Mutating a helical minibinder against ThiS

The target was the thiamine biosynthesis protein ThiS from Planctomycetota, possibly a single domain of it.

Target sequence: MSRMIDITVNGRPTQIDRPMPIDELLVTVEVPKNYLAVEVNEDVVPREEYGATIVAEGDRVEVVTLVGGG

The site combined a largely hydrophobic patch of strands and loops with a short, charged helical segment. A 92-residue minibinder faced it mainly through its first two helices.

Starting binder sequence: MDYAALYRVLLKFLRRARRILDEGGDVPSARKFLNNVIRIAEENEVGDDFAAAVRELVEEMKEESGDRRREIVEKIDEFIEEAEEMLEAEEQ

The predicted pose of the binder on its target:
């Protein structure tokens, strides 16, 4: 039984096939490469913790950019 | 460039570092958030004096003195006030 995980990335519904760390998520989805910061559920995540911070069902991810108001 | 978004992000990192210290969290964890303030400020040319001041605080935090926790929080509060003033100027 295969179940996709539903998350939100920059306000857009997004499905991923398993919980994954932020650094993997950023490769998996198409996000601007020049982002300023990443927030999960309105909390900023330091870049040092991208490999350990797991994005899972229902999480809201914001990839903040300076171009076009991130 | 949307400098208001920049300062809002800086404030989120600063406030998180402050909260960690205020709630008795470990100094290395708070330092991670300040390191991000430094990187973001330097990468986006937000005043050389601001980034240098935050970097100086981070260097002081590497000595891990419990007696200095209140002093560190006070310095973070000064950075928060400065960033809030810059954000308000951008929103005028």
């Amino acid at each position: 039984m295969s179940r996709m995980i539903d998350i939100t990335v920059n306000g857009r519904p997004t499905q991923i096939d398993r919980p994954m760390p932020i650094d993997e998520l950023l490769v998996t989805v198409e996000v601007p490469k020049n982002y300023l910061a990443v927030e999960v559920n309105e909390d900023v995540v330091p870049r040092e913790e991208y490999g350990a911070t797991i994005v899972a069902e229902g999480d809201r991810v914001e990839v903040v950019t300076l171009v076009g108001g991130g | 460039m949307d400098y208001a978004a920049l300062y809002r992000v800086l404030l989120k990192f600063l406030r998180r570092a402050r909260r960690i210290l205020d709630e008795g969290g470990d100094v290395p964890s708070a330092r991670k958030f300040l390191n991000n303030v430094i990187r973001i400020a330097e990468e986006n040319e937000v005043g050389d004096d601001f980034a240098a001041a935050v970097r100086e605080l981070v260097e002081e935090m590497k000595e891990e003195s419990g007696d200095r926790r209140r002093e560190i929080v006070e310095k973070i509060d000064e950075f928060i006030e400065e960033a809030e003033e810059m954000l308000e100027a951008e929103e005028q």

On the target, Leu36, Ala37, Val64 and Leu66 formed one nonpolar surface, and the Val44, Val45, Pro46 loop formed another. Target Glu39 and Asp43 offered negative charges, while Arg47, Glu48 and Glu49 made up the helical edge.

All structures and effects described here are a model's predictions, plausible but not verified by experiment. Each variant was built on and compared with the template, meaning the best design up to that point. Mutations always refer to the binder.

1. V9L, F13L, F33L and I40V exchanged hydrophobic residues on both interface helices. Binder Val9 had touched target Leu36 and Val64, Phe13 target Ala37 and Val44 through Pro46, Phe33 target Val44 and Pro46, and Ile40 target Leu36. The predicted effect was strongly negative, and the binder could not be placed reliably. Side-chain shape and size probably mattered here, beyond hydrophobicity alone.

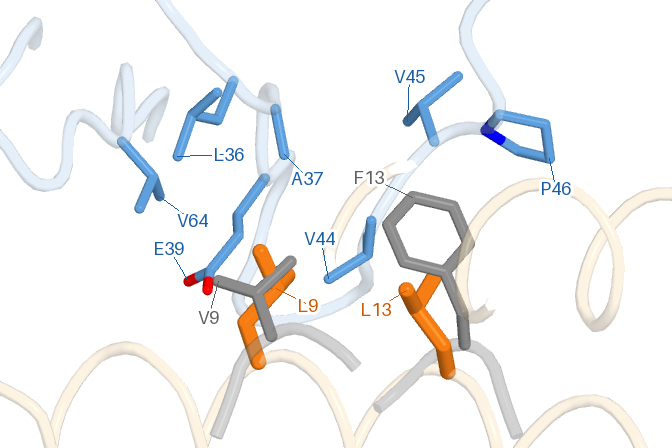
V9L and F13L near target Leu36, Ala37, Val44 and Val64, with old side chains gray, new ones orange and target residues blue. Dashes in these pictures mark polar contacts in a single prediction; the text follows the consensus of the predictions, so the two can differ.

2. N35T, N36L, I40T and N44M all fell on helix 2. Binder Asn36 had rested on target Pro46 and hydrogen-bonded to target Glu48 and the Arg47 backbone. Binder Ile40 had met target Leu36, while the other two positions were peripheral. A large predicted loss followed, with no dependable binding pose. Leucine's side chain cannot form hydrogen bonds and threonine offers less nonpolar surface than isoleucine, so both may have contributed.

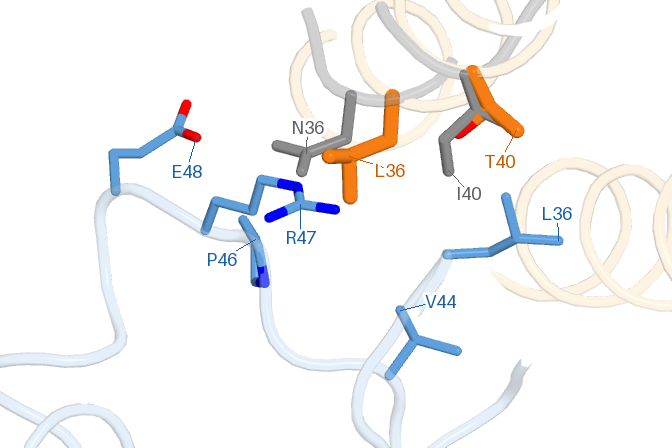
N36L and I40T with target Leu36, Pro46, Arg47 and Glu48.

3. V9K, F13V, R19N and N35V replaced binder Val9 and Phe13, which lay on the target's nonpolar surfaces, and two residues with little or no contact. The set was predicted to be severely damaging, and no credible complex emerged. Placing a charge by target Leu36 while shrinking the neighboring aromatic residue plausibly disrupted the packing.

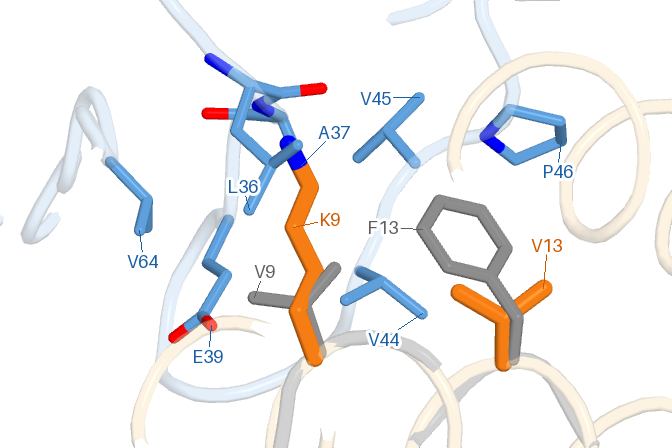
F13V and V9K, overlaid on the earlier design's pose, with target Leu36, Ala37, Val44 and Val64.

4. A5K and R16K altered helix 1, where Ala5 had grazed target Leu36 and Arg16 had formed a salt bridge with target Asp43. The pair gave a predicted gain and became the template. Binder Lys5 lay against target Val64 and Leu66 and hydrogen-bonded to the Thr65 backbone. Binder Lys16 kept only faint contact with target Asp43, and binder Val9 left target Val64. Lysine's long carbon chain and polar tip at position 5 probably outweighed those losses.

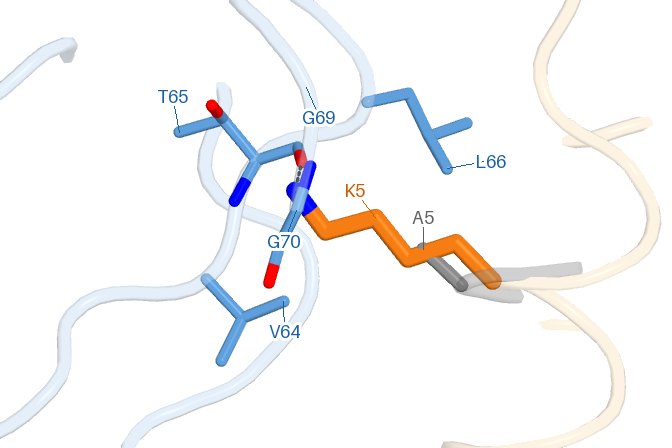
A5K with target Val64, Thr65 and Leu66.

5. V9L and R39Q changed a valine on target Leu36 and an arginine pressed against the like-charged target Arg47. They were predicted to be tolerated, and the template stayed. Binder Leu9 also reached target Ala37, and Gln39 hydrogen-bonded to target Arg47. However, binder Leu6 and Ile40 lost target Leu36, and binder Lys5 lost target Val64, perhaps cancelling the benefit.

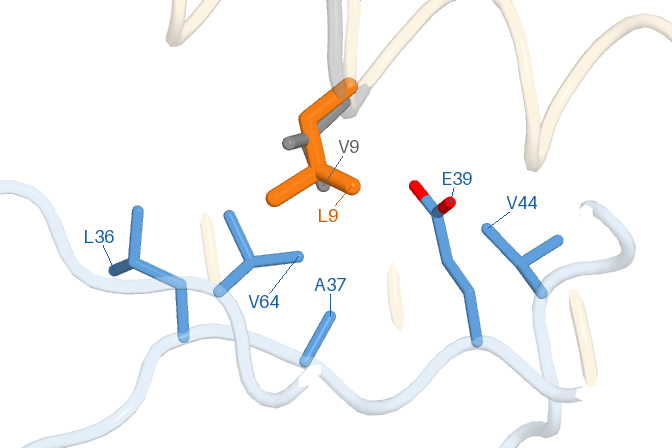
V9L with target Leu36, Ala37 and Val64.

6. N44V and K62E replaced binder Asn44, which had skimmed target Leu36 and Leu66, and a helix 3 lysine without lasting contact. The predicted effect was neutral, so neither was kept. Binder Val44 settled on target Leu36 as binder Leu6 and Val9 came off it, suggesting that packing had merely been redistributed.

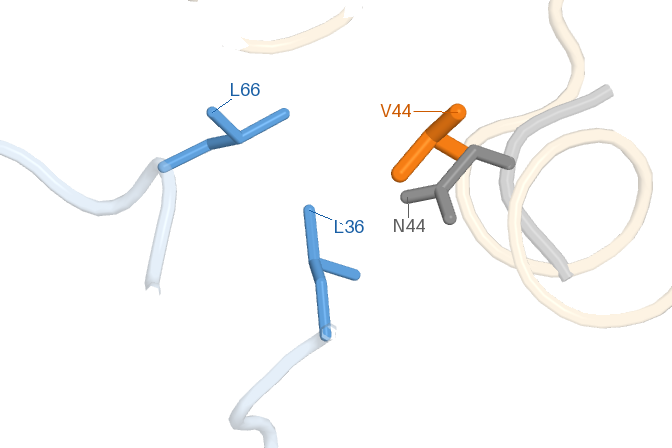
N44V with target Leu36 and Leu66.

7. F33H changed the ring covering target Val44 and Pro46, and V73I changed a helix 4 residue outside the interface. With no predicted gain or loss, the template stood. Binder His33 held only target Pro46, but binder Phe13 also reached that proline and binder Lys16 paired with target Asp43. A smaller ring seemed sufficient when its neighbors compensated.

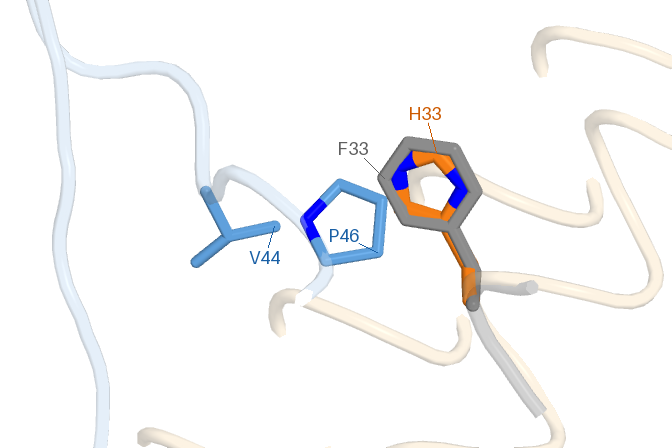
F33H with target Val44 and Pro46.

8. K16Y and R39E replaced the lysine loosely adjoining target Asp43 and the arginine beside target Arg47. The result was a predicted loss. Binder Tyr16 leaned on target Asp43, and binder Glu39 formed a salt bridge with target Arg47 but also approached target Glu48, from which binder Lys32 withdrew. Repulsion between the acids or the bulky tyrosine could have been responsible.

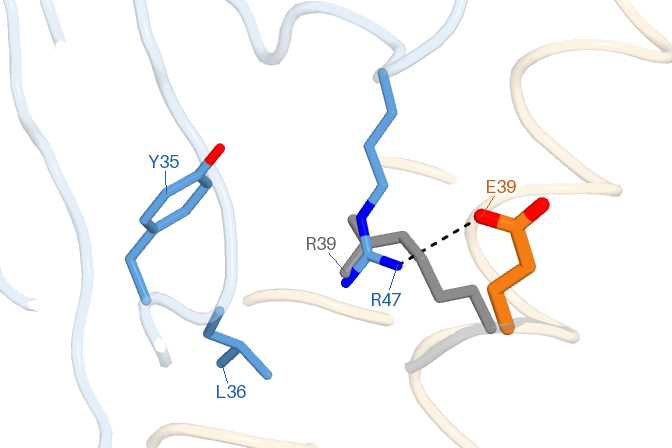
R39E with target Tyr35, Leu36 and Arg47.

9. D2E, F13P, K32R and F33Y came together. Binder Asp2 had been marginal, both phenylalanines had flanked target Val44, and binder Lys32 had lain along target Pro46 and Glu48 while pairing with Glu49. The predicted effect was sharply negative, and the binder shifted. Its Glu2 met target Leu66 and its Pro13 kept target Val44, but its Arg32 lost steady contact and its Tyr33 only brushed target Asp43. Proline may have distorted helix 1 as well as removing a ring.

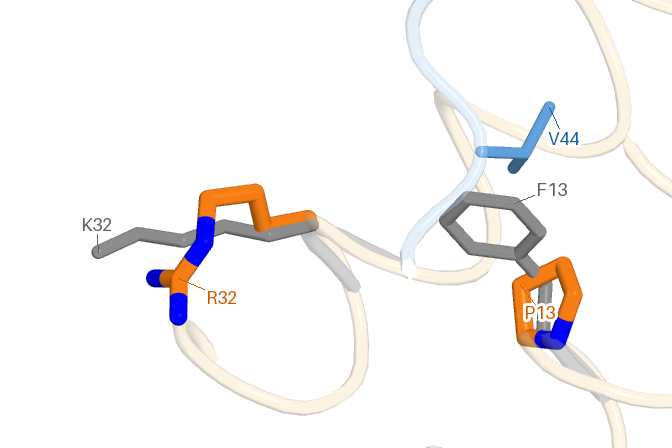
K32R and F13P near target Val44, with the old binder overlaid on the new pose.

10. K5S and K32M removed two lysines, the first spanning target Val64 to Leu66 and the second salt-bridged to target Glu49. This was predicted to be damaging. Binder Ser5 scarcely reached target Leu36, while binder Met32 preserved the packing without the charge pair. The loss was consistent with a need for reach at position 5, charge at position 32, or both.

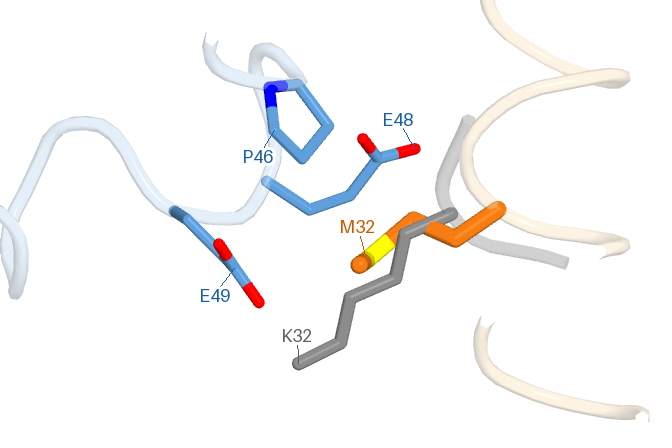
K32M with target Pro46, Glu48 and Glu49.

11. M1Q and F13L altered the methionine on target Leu66 and the phenylalanine on target Ala37 and Val44. Their predicted effect was negative. Binder Leu13 retained only target Val44, and target Leu66 lost binder Lys5 and was barely met by Gln1. A salt bridge from binder Lys16 to target Asp43 apparently could not offset the thinner nonpolar coverage.

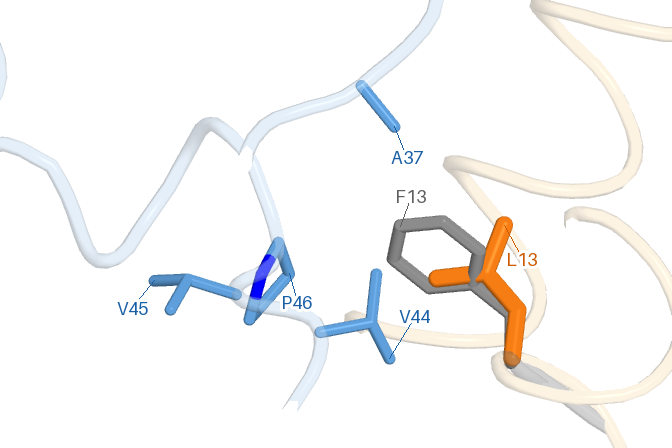
F13L with target Ala37, Val44, Val45 and Pro46.

12. L6N, K12S, F33H and N35D spanned both helices. Binder Leu6 had touched target Leu36, Lys12 had paired with target Glu39, Phe33 had covered target Val44 and Pro46, and binder Asn35 had hydrogen-bonded to target Glu48. The predicted loss was large, leaving no trustworthy pose. Since F33H had been tolerated earlier, the likelier causes were the lost leucine, the broken salt bridge or the new acid near target Glu48.

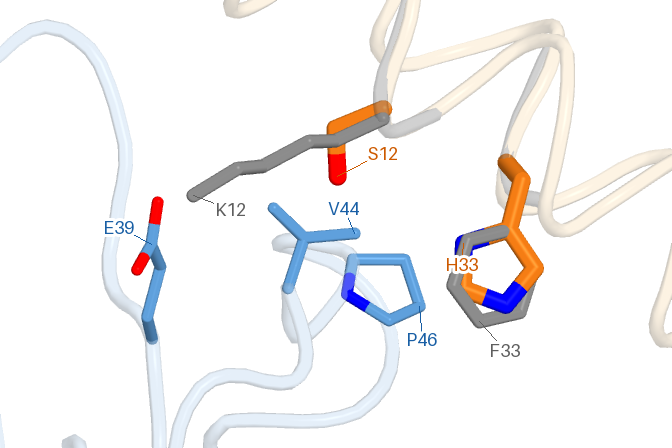
K12S and F33H, overlaid on the earlier design's pose, with target Glu39, Val44 and Pro46.

13. N36T and R39Q both faced target Arg47. Binder Asn36 had bonded to its backbone while touching target Pro46, and binder Arg39 had crowded its positive charge. The pair was predicted to be advantageous and was carried forward. Binder Thr36 kept the backbone hydrogen bond, and both it and Gln39 lay against target Arg47. Relieving repulsion may have helped, although the neutral result with R39Q in variant 5 suggested a role for threonine too.

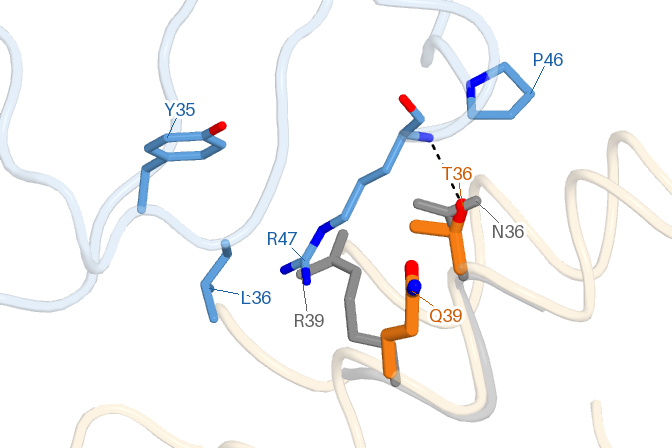
N36T and R39Q with target Tyr35, Leu36, Pro46 and Arg47.

14. N44V and D67M changed the asparagine at the fringe of target Leu36 and Leu66, and a loop aspartate with no stable contact. The variant was predicted to be tolerated and was not adopted. Binder Val44 remained as peripheral as the asparagine and Met67 found no partner, which fitted the unchanged outcome.

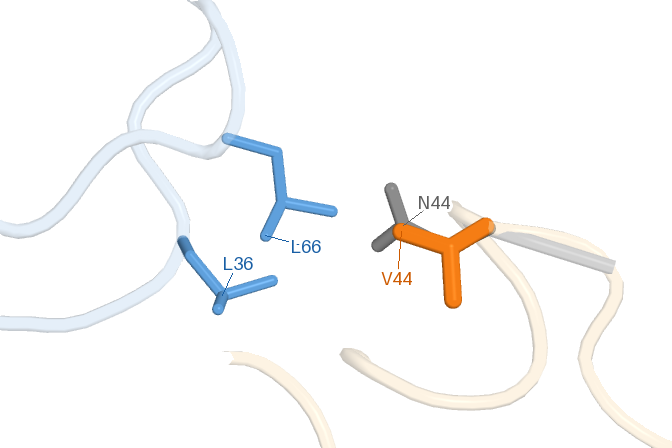
N44V beside target Leu36 and Leu66.

15. K16H and Q39E replaced the lysine grazing target Asp43 and the glutamine resting on target Arg47. The prediction hardly moved, and the template was retained. Binder His16 stayed marginal, while binder Glu39 added a salt bridge to target Arg47. Exposed charge pairs often yield little because they compete with water, which may have applied here.

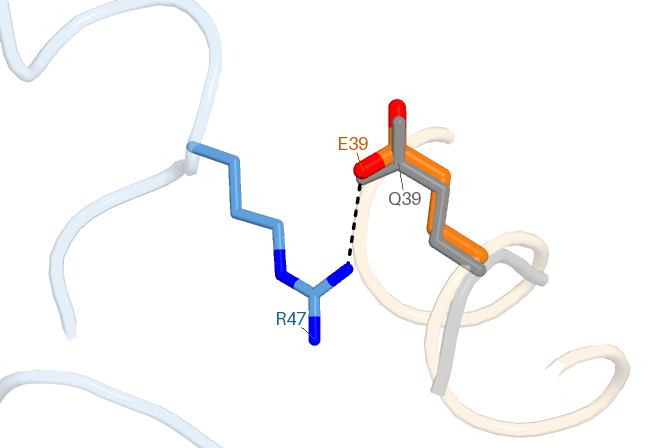
Q39E with target Arg47.

16. F13L and K16T changed the ring lying on target Ala37, Val44 and Val45, and the lysine near target Asp43. A predicted loss resulted. Binder Leu13 again held only target Val44, which binder Thr16 just brushed. As position 16 had contributed little contact, the missing ring was the likelier cause, in agreement with variant 11.

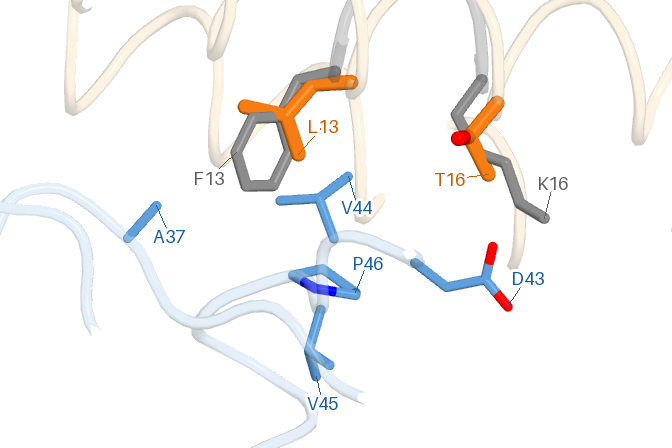
F13L and K16T with target Ala37, Asp43, Val44 and Val45.

17. V9L, S29L, N44V and D67M were combined. Binder Val9 had rested on target Leu36, Asn44 had barely reached it, and binder Ser29 and Asp67 had lacked steady partners. The predicted effect was positive, making this the template. Binder Leu9 covered target Leu36 and Ala37, binder Val44 joined target Leu36 as binder Leu6 left it, and binder Leu29 met target Glu49. N44V with D67M had been neutral, so the gain probably required one or both new leucines.

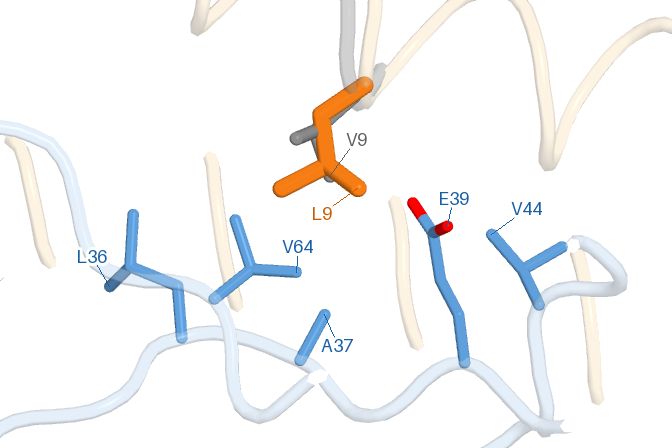
V9L among target Leu36, Ala37, Glu39, Val44 and Val64.

18. G24E and F33H replaced a loop glycine outside the interface and the phenylalanine on target Val44 and Pro46. They were predicted to be tolerated, leaving the template in place. Binder Glu24 made no lasting contact, His33 kept only target Pro46, and binder Lys16 moved against target Asp43. Covering the proline again seemed enough for position 33.

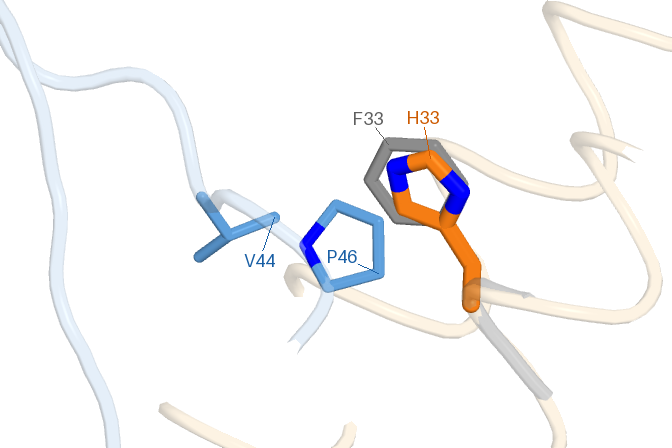
F33H beside target Val44 and Pro46.

19. M1P, F33H, N35S and A51K changed the methionine on target Leu66, the ring on target Val44 and Pro46, the asparagine bonded to target Glu48, and a noncontacting alanine. The predicted effect was negligible, and none was kept. Binder Pro1 and Ser35 made only glancing contacts and Lys51 no steady one, while His33 held target Pro46 and binder Lys16 gained target Val44. The contacts did not readily explain why these losses cost so little.

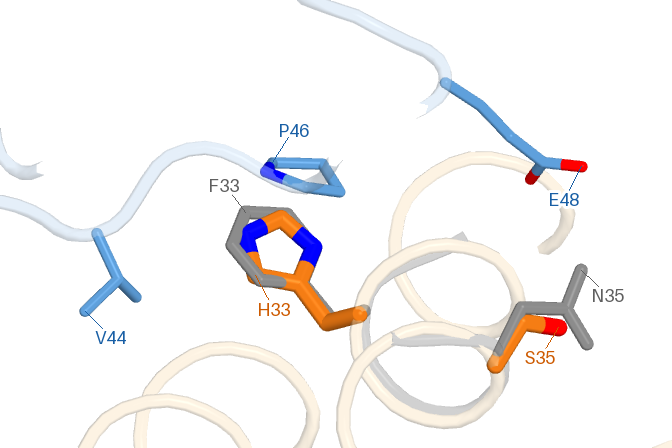
F33H and N35S with target Val44, Pro46 and Glu48.

The best design was variant 17, which carried A5K, V9L, R16K, S29L, N36T, R39Q, N44V and D67M. It represented a large predicted gain over the start, with a confidently modelled interface.

Final binder sequence: MDYAKLYRLLLKFLRKARRILDEGGDVPLARKFLNTVIQIAEEVEVGDDFAAAVRELVEEMKEESGMRRREIVEKIDEFIEEAEEMLEAEEQ

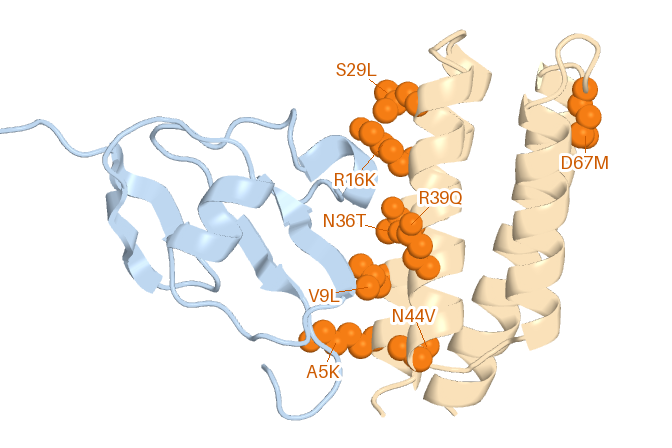
The final complex, with the target pale blue, the binder pale orange and side chains that differ from the start as orange spheres.

The predictions favored broad nonpolar coverage of the target. Binder Phe13 lay on target Ala37, Val44 and Val45, and every variant replacing it fared worse, though always with other mutations present. Aliphatic residues at binder positions 9, 40 and 44 surrounded target Leu36, and either phenylalanine or histidine at position 33 covered target Pro46. Binder Met1, Lys5 and Leu6 gathered at target Leu66, with the lysine also reaching the target backbone.

Around this core, the predictions favored keeping binder Lys12 and Lys32 opposite target Glu39 and Glu49. Target Arg47 was best met by a backbone-bonding threonine at binder position 36 together with glutamine or glutamate at 39, while binder Glu43 supplied a salt bridge. The changes to avoid, as inferred from combined mutations, were smaller side chains or proline at position 13, polar residues facing target Leu36, and removal of the lysines at positions 5, 12 and 32. An added salt bridge did not by itself ensure a predicted gain.